Scientist: The target is an AraC effector-binding domain-containing protein from Erythrobacteraceae.

Target sequence: MQQLIRCLKFLQKPRRVEGEPSNSLDIEVVSLDPFRLLAIRNTGDYDELNAGYAKLFELVLQQVEPSDLRGIYGIPHDDPRITPASECRFDCALATGAVGQPLGDLKGVRVSSGEYIRLRRTGSYDALHDSIDLVYAFAIEVLSRELAQEPLLFHYLDDPEEIEDEEELRTDIFLPLAAEGRSDDPPVFRNRVNLRGDNSPL

Starting minibinder: MEEELLEEFKEKLEKIEEEAFEEFREIAKDEDSLEKAREIIKKYKDRVEALKEEFKEILEKVNMYMFKNSIFNKPLDELEKN

In silico complex, binder last:
Amino acid sequence: MQQLIRCLKFLQKPRRVEGEPSNSLDIEVVSLDPFRLLAIRNTGDYDELNAGYAKLFELVLQQVEPSDLRGIYGIPHDDPRITPASECRFDCALATGAVGQPLGDLKGVRVSSGEYIRLRRTGSYDALHDSIDLVYAFAIEVLSRELAQEPLLFHYLDDPEEIEDEEELRTDIFLPLAAEGRSDDPPVFRNRVNLRGDNSPL
Amino acid sequence: MEEELLEEFKEKLEKIEEEAFEEFREIAKDEDSLEKAREIIKKYKDRVEALKEEFKEILEKVNMYMFKNSIFNKPLDELEKN
Repeated sequence: MQQLIRCLKFLQKPRRVEGEPSNSLDIEVVSLDPFRLLAIRNTGDYDELNAGYAKLFELVLQQVEPSDLRGIYGIPHDDPRITPASECRFDCALATGAVGQPLGDLKGVRVSSGEYIRLRRTGSYDALHDSIDLVYAFAIEVLSRELAQEPLLFHYLDDPEEIEDEEELRTDIFLPLAAEGRSDDPPVFRNRVNLRGDNSPL
Repeated sequence: MEEELLEEFKEKLEKIEEEAFEEFREIAKDEDSLEKAREIIKKYKDRVEALKEEFKEILEKVNMYMFKNSIFNKPLDELEKN
């Protein structure tokens, strides 16, 4: 954690308005334009991501200036409540806009355009699973939306050097939603159904 | 007819969704916002389920119609009774 905190100081960060309380939970549906991440895959306990982020920053900063960094991201691929910690996969990732290339151990990862549920959460990283469960439940059970076949995306919003209390750290969780439209899977409760019965069977 | 019923379902569902988002905005800064968010989700899940039950007949017809037009149609007979 300490190494991750030090690596985050190179990021541009949202201004925090002093004296006004931070939102502790804020959920919206947003549209994202596509962008690319440069990433290092970490396999192991999600509590031990510091080495992955340290290598990520080392490799990226060989190619770009600190002012080119646009954000620090994370992509969890496994649920540590189901997958043994030694097998959990996580992409430690940075956005650099148009600069930076996926050379050597760096991988390019594309964040697709489309609709996402964004849940902004305030709190330590250790308790993110409750917010993840909430965003899935909201998408599926209330919005009745199909999920895209893409992983969750974390966006880490705060500079840890400026935040003394881990419970004040802000994280955006982006859950990708499937495009509204036809699917090869049977529709369940999307808002879009074609009942016009075109002149030919599907 | 069927198109009109589905449009009515969509409009009612969108209204439920708008109400859910408004309630989330009301609790966003509360210290117990996570627990309140869970209660909101339970409340609106029940409302969405009730709406789906009200429109069950048309929703089942749509599922059956779309499913019969795919190349994998063996489960359709089990869905028709619901």

All structures and binding effects here are predicted by computation, not measured in a laboratory.

The first variant changes the binder with E3→M and L34→A. E3 has no lasting target contact, while L34, in helix 2, rests against the target's D130 and L134. How would you characterise the outcome?

Colleague: Predicted binding is impaired, and the binder has no reliable placement. Alanine probably gives up useful nonpolar contact, though the two changes can't be judged separately.

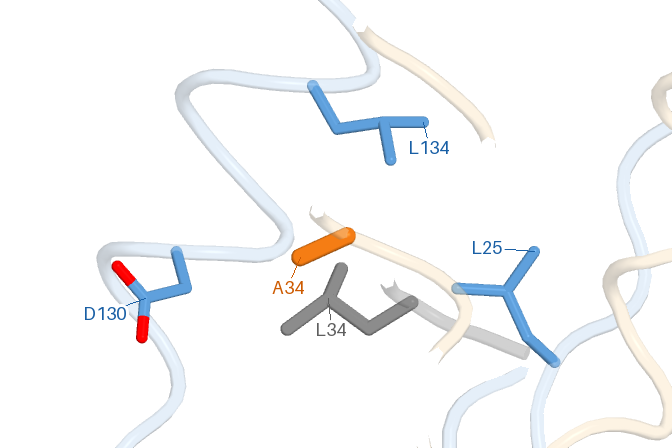
The binder's L34→A near target L25, D130 and L134, with the old side chain gray, the new one orange and target residues blue. Here and below, any dashes link polar atoms that lie close in one sampled model; the text counts only contacts that most of the models share.

Scientist: The binder's F24, in helix 1, lies against target I27 and F138. Is F24→Y a good idea or a bad one?

Colleague: A bad idea; modelled binding drops, and no dependable pose emerges. Tyrosine adds a hydroxyl, which may be costly to bury among those hydrophobic side chains.

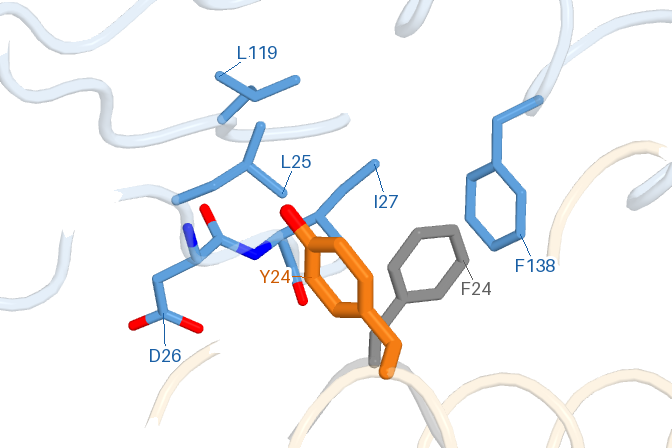
F24→Y beside target L25, I27, L119 and F138.

Scientist: Also in helix 1, E17 touches target L143. Does E17→K disrupt association?

Colleague: No, predicted association is essentially unaffected, so the start remains the running best. Lysine keeps that contact and hydrogen-bonds to L143's backbone. However, the binder shifts, and its A28, D30 and S33 lose hydrogen bonds to target S24. The gain and losses may cancel.

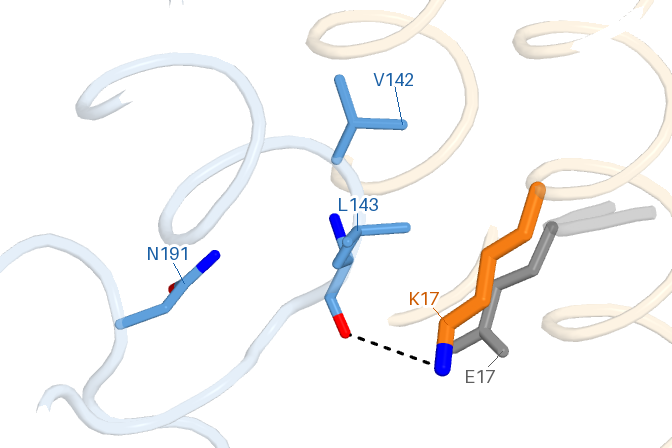
E17→K beside target V142, L143 and N191.

Scientist: The binder's loop residues N63 and Y65 make no regular contact with the target. Will a variant with N63→D and Y65→F bind worse?

Colleague: No, about equally in the predictions, and it isn't kept. Neither new residue engages the target. The pose moves, costing binder A28 and S33 hydrogen bonds to target S24, which suggests those bonds are dispensable.

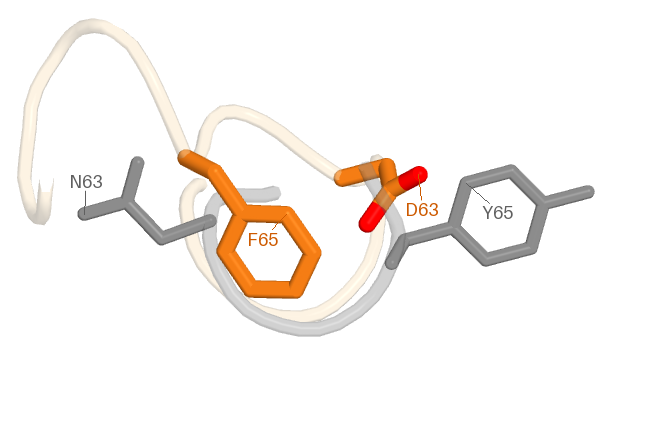
N63→D and Y65→F, with no target residue near enough to draw.

Scientist: Next come K45→N and F67→L. K45, in helix 2, lies along target E141 and forms a salt bridge with it; F67, in a binder loop, has no steady partner. Favourable or unfavourable?

Colleague: Unfavourable for computed binding, with the pose left uncertain. Asparagine lacks lysine's reach and charge, which could weaken the contact with E141, but the loop change may contribute too.

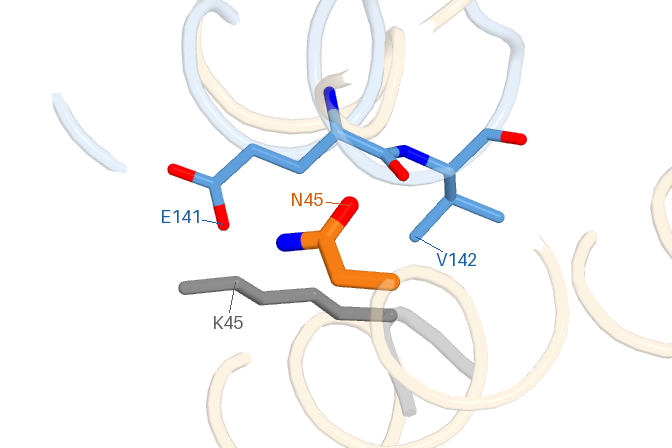
K45→N beside target E141 and V142.

Scientist: E2, at the binder's N-terminal end, only grazes target L195. What is the outcome of E2→K?

Colleague: Impaired binding is predicted, with no trustworthy pose. The charge is reversed, but so faint a contact doesn't explain the loss.

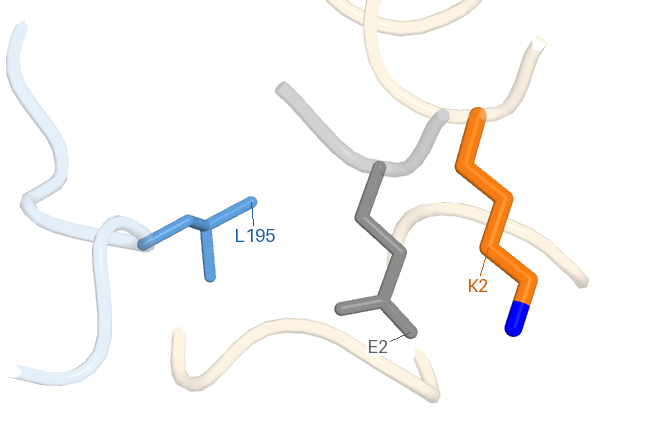
E2→K beside target L195.

Scientist: Back to the binder's E17, against target L143 in the starting design. Is E17→N a good or bad idea?

Colleague: A good idea: predicted affinity rises sharply, and this becomes the running best. Asparagine still touches L143, and the pose shifts. Since lysine makes little difference here, removing the negative charge seems insufficient. A shorter, neutral side chain may let the helix settle better, though the contacts don't account for so large a gain.

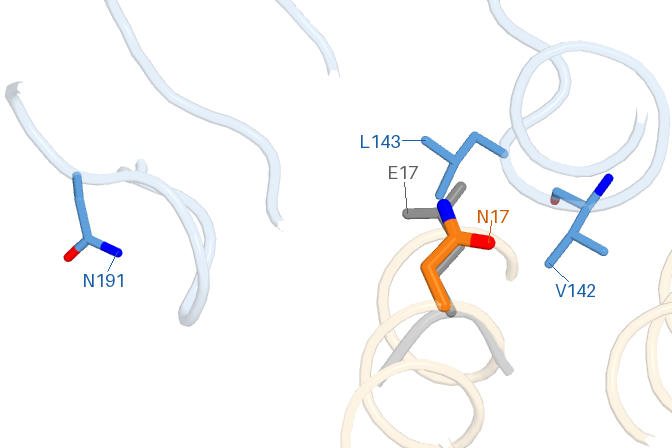
E17→N beside target V142, L143 and N191.

Scientist: With N17 carried forward, take the binder's K74, a loop residue with no lasting target contact. Does K74→L disrupt association?

Colleague: Yes, modelled association is severely disrupted, and the binder can't be placed with confidence. A charged side chain becomes a greasy one, but no contact explains the effect.

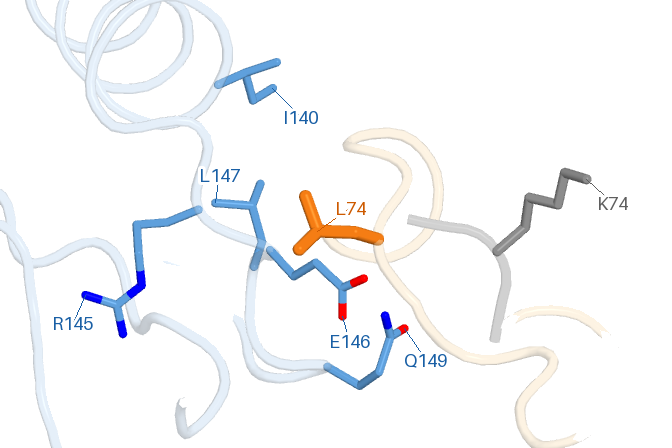
K74→L with target I140, R145, E146, L147 and Q149.

Scientist: K52, in the binder's helix 2, hydrogen-bonds to target S144. Is the K52→Q variant going to bind worse?

Colleague: Yes, it is expected to bind far worse, and its pose is unresolved. Glutamine can also form hydrogen bonds, so lysine's length or positive charge may be what matters.

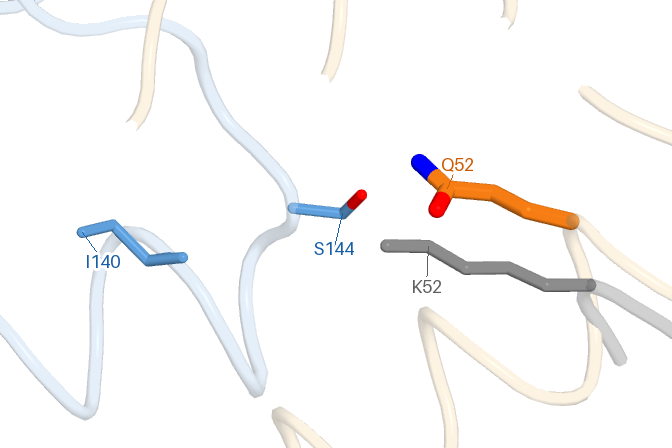
K52→Q beside target I140 and S144.

Scientist: Now F21→L with I41→A. From helix 1, F21 contacts target I27, E28, V29, F138 and L143. From helix 2, I41 meets target L134, A137, F138 and V142. Is the pair favourable or unfavourable?

Colleague: Strongly unfavourable for predicted binding, with no convincing pose. Both side chains shrink, probably leaving gaps over the hydrophobic patch around target F138. There is no telling which change costs more.

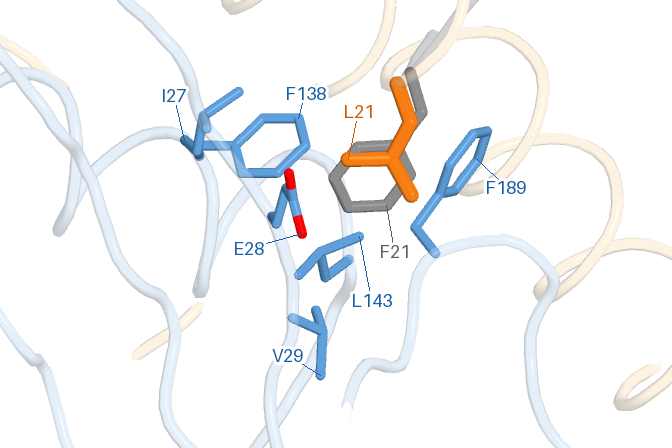
F21→L among target I27, E28, V29, F138 and L143.

Scientist: The binder's V48, in helix 2, sits against target V142, while its K81, in helix 3, has no regular contact. Characterise V48→L with K81→Y.

Colleague: Computed binding is greatly impaired, and the placement is unreliable. Leucine is still hydrophobic but may be too bulky for a snug spot. The tyrosine could also be responsible.

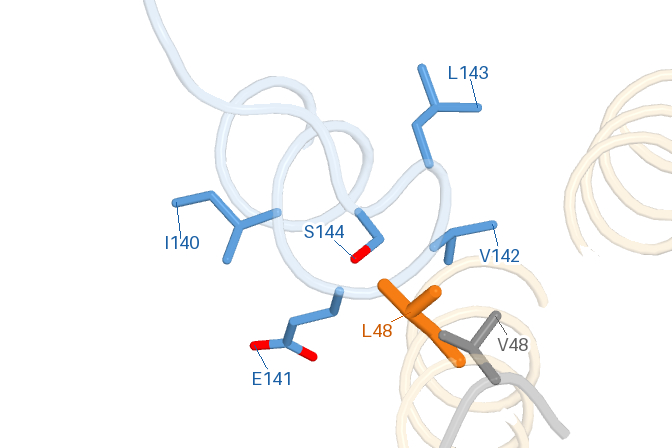
V48→L beside target residues I140 through S144.

Scientist: What about S33→E with F67→P, good idea or bad? In the running best, S33 in helix 2 just brushes target S24 and L25, and loop residue F67 skims target E146.

Colleague: A good idea; predicted affinity rises, and both changes join N17 in the running best. E33 hydrogen-bonds to target S24, while P67 has no steady contact. As the pose shifts, binder A20 meets target F138, and binder R25 gains a backbone hydrogen bond to target N23 and a salt bridge with target D26.

Binder K45 loses its salt bridge to target E141, so that pairing seems optional. Glutamate's longer reach may help secure the target loop around S24, but proline's stiffening of the binder loop could matter as well.

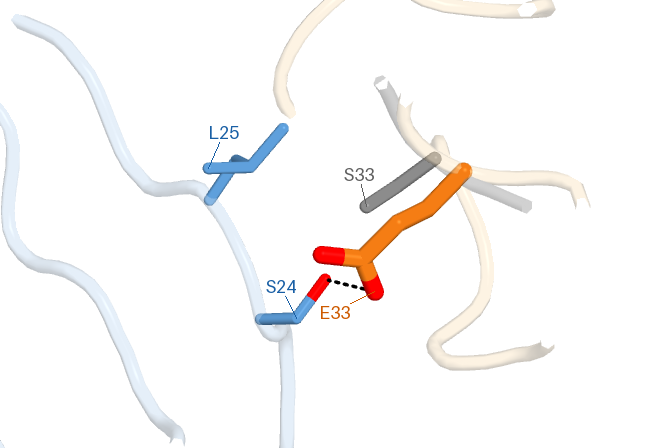
S33→E beside target S24 and L25.

Scientist: On this new running best, K74 still has no steady partner on the target. Does K74→F disrupt association?

Colleague: Yes, predicted association suffers badly, and no reliable pose is found. As with leucine, the contacts offer no explanation.

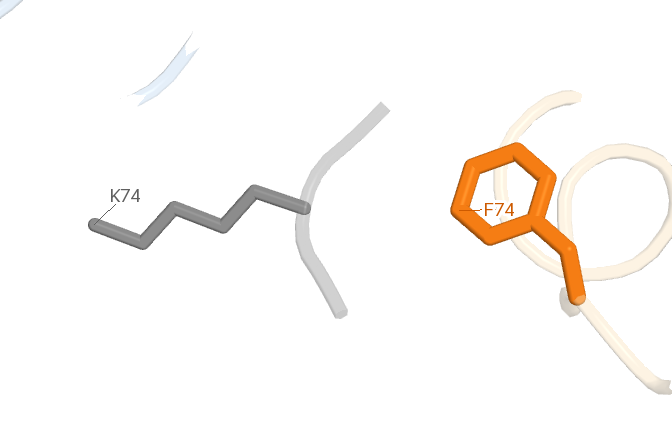
K74→F, with no target residue near enough to draw.

Scientist: The next variant combines K10→R and F24→Y in helix 1. K10 doesn't consistently touch the target, while F24 now nestles against target L25, I27 and F138. Will it bind worse?

Colleague: Yes, far worse by prediction, with an uncertain pose. Tyrosine at 24 also hurts on its own in the starting design, so a hydroxyl in this nonpolar site is the likelier cause, though arginine may add to it.

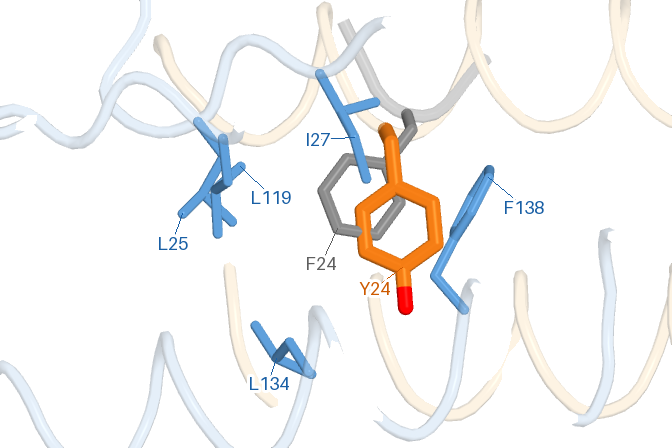
F24→Y among target L25, I27, L119, L134 and F138.

Scientist: The binder's R25, in helix 1, has its backbone hydrogen bond to target N23 and its salt bridge with D26, plus a hydrogen bond to the target backbone at I27. Is R25→N favourable or unfavourable?

Colleague: Favourable for modelled binding, making this the running best. Asparagine keeps both hydrogen bonds, replaces the salt bridge with a hydrogen bond to D26, and fits against D26 and I27. The pose adjusts, and binder F24 also reaches target L119. The shorter side chain may draw the helix closer to the target strand while still satisfying its polar groups.

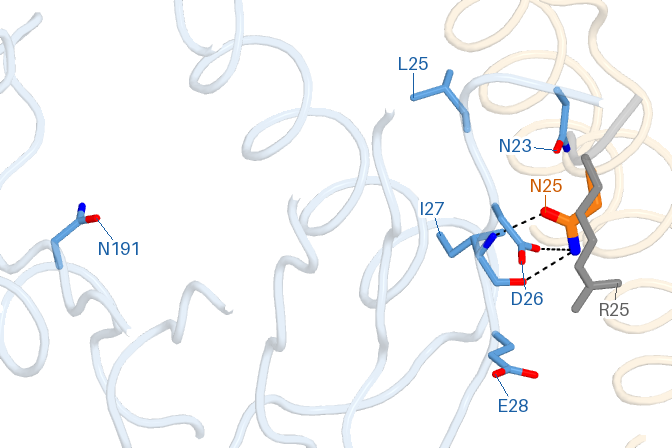
R25→N beside target N23, L25, D26, I27 and E28.

Scientist: With N25 in place, K74→F comes up again, and the binder's lysine still lacks a lasting contact. Good idea or bad?

Colleague: Neither, really. Predicted binding holds steady, and the running best keeps K74. Phenylalanine finds no regular partner, though the pose shifts and binder L34 picks up contact with target L134. Perhaps the improved interface tolerates a change that was very costly before, but the contacts don't establish why.

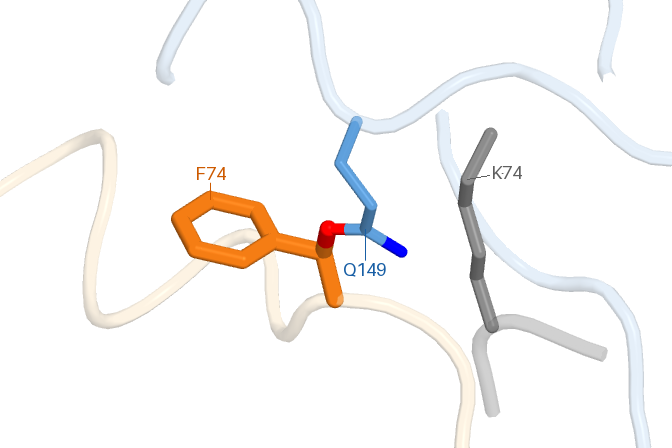
K74→F with target Q149.

Scientist: E49, in the binder's helix 2, has no persistent target contact either. Does E49→R disrupt association?

Colleague: No, computed association is about the same, and the change isn't carried forward. The pose moves, but arginine doesn't engage the target, which probably explains why reversing the charge matters little.

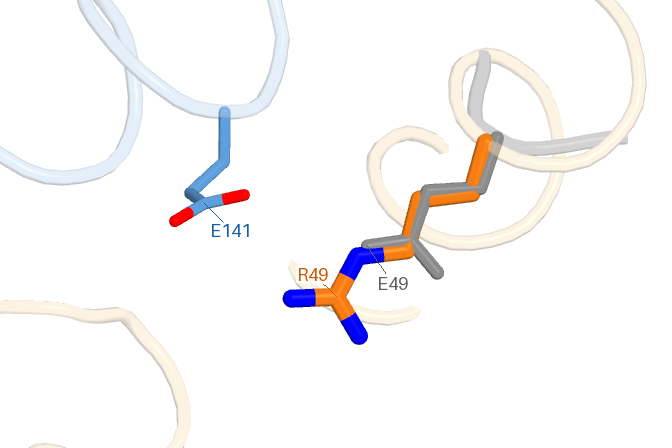
E49→R with target E141.

Scientist: The binder's R38, in helix 2, forms a salt bridge with target D130, while its loop residue N63 has no steady partner. Will R38→E with N63→Y bind worse?

Colleague: Yes, it is predicted to bind much worse, without a dependable pose. Glutamate would face another negative charge at D130, plausibly turning attraction into repulsion, although the tyrosine's share is unknown.

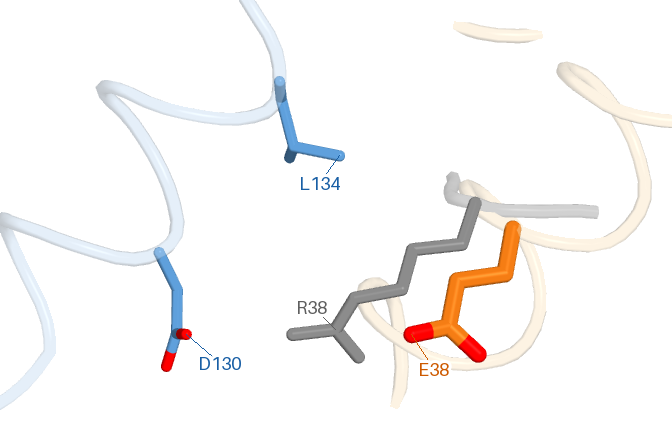
R38→E beside target D130 and L134.

Scientist: Which design comes out best overall?

Colleague: The one carrying E17→N, R25→N, S33→E and F67→P. It is predicted to bind far better than the start, and its interface is modelled with confidence.

Final sequence: MEEELLEEFKEKLEKINEEAFEEFNEIAKDEDELEKAREIIKKYKDRVEALKEEFKEILEKVNMYMPKNSIFNKPLDELEKN

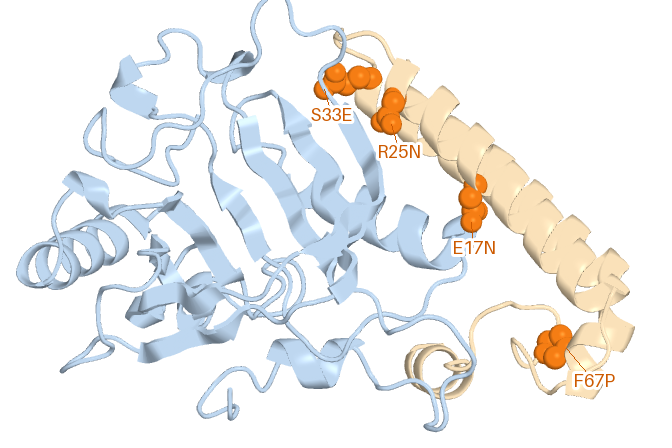
The whole final complex, with the target pale blue, the binder pale orange and side chains that differ from the start as orange spheres.

Scientist: So what does this target want from a binder?

Colleague: The predictions favour a closely fitted hydrophobic centre spread over two helices. The binder's A20, F21, F24 and I41 gather around target F138, with both phenylalanines also reaching target I27. Binder A37 covers target L134, and binder Y44 and V48 cover target V142.

Around that centre, they favour well-matched polar side chains. The clearest cases are short, neutral asparagines at binder position 17, beside target L143, and position 25, against target D26 and I27, along with lysine at 52 reaching target S144. Binder E33 bonding to target S24 and binder R38 pairing with target D130 also look useful, though that evidence comes from paired changes, and P67 may share the credit with E33.

They argue against tyrosine at binder position 24 and glutamine at 52. Less certainly, they discourage shrinking the binder's F21, L34, I41 or K45, enlarging V48, or placing an acid at 38. Positions with little contact deserve care too: lysine at 2 lowers predicted binding, and a hydrophobic residue at 74 ranges from very harmful to neutral, depending on the rest of the design.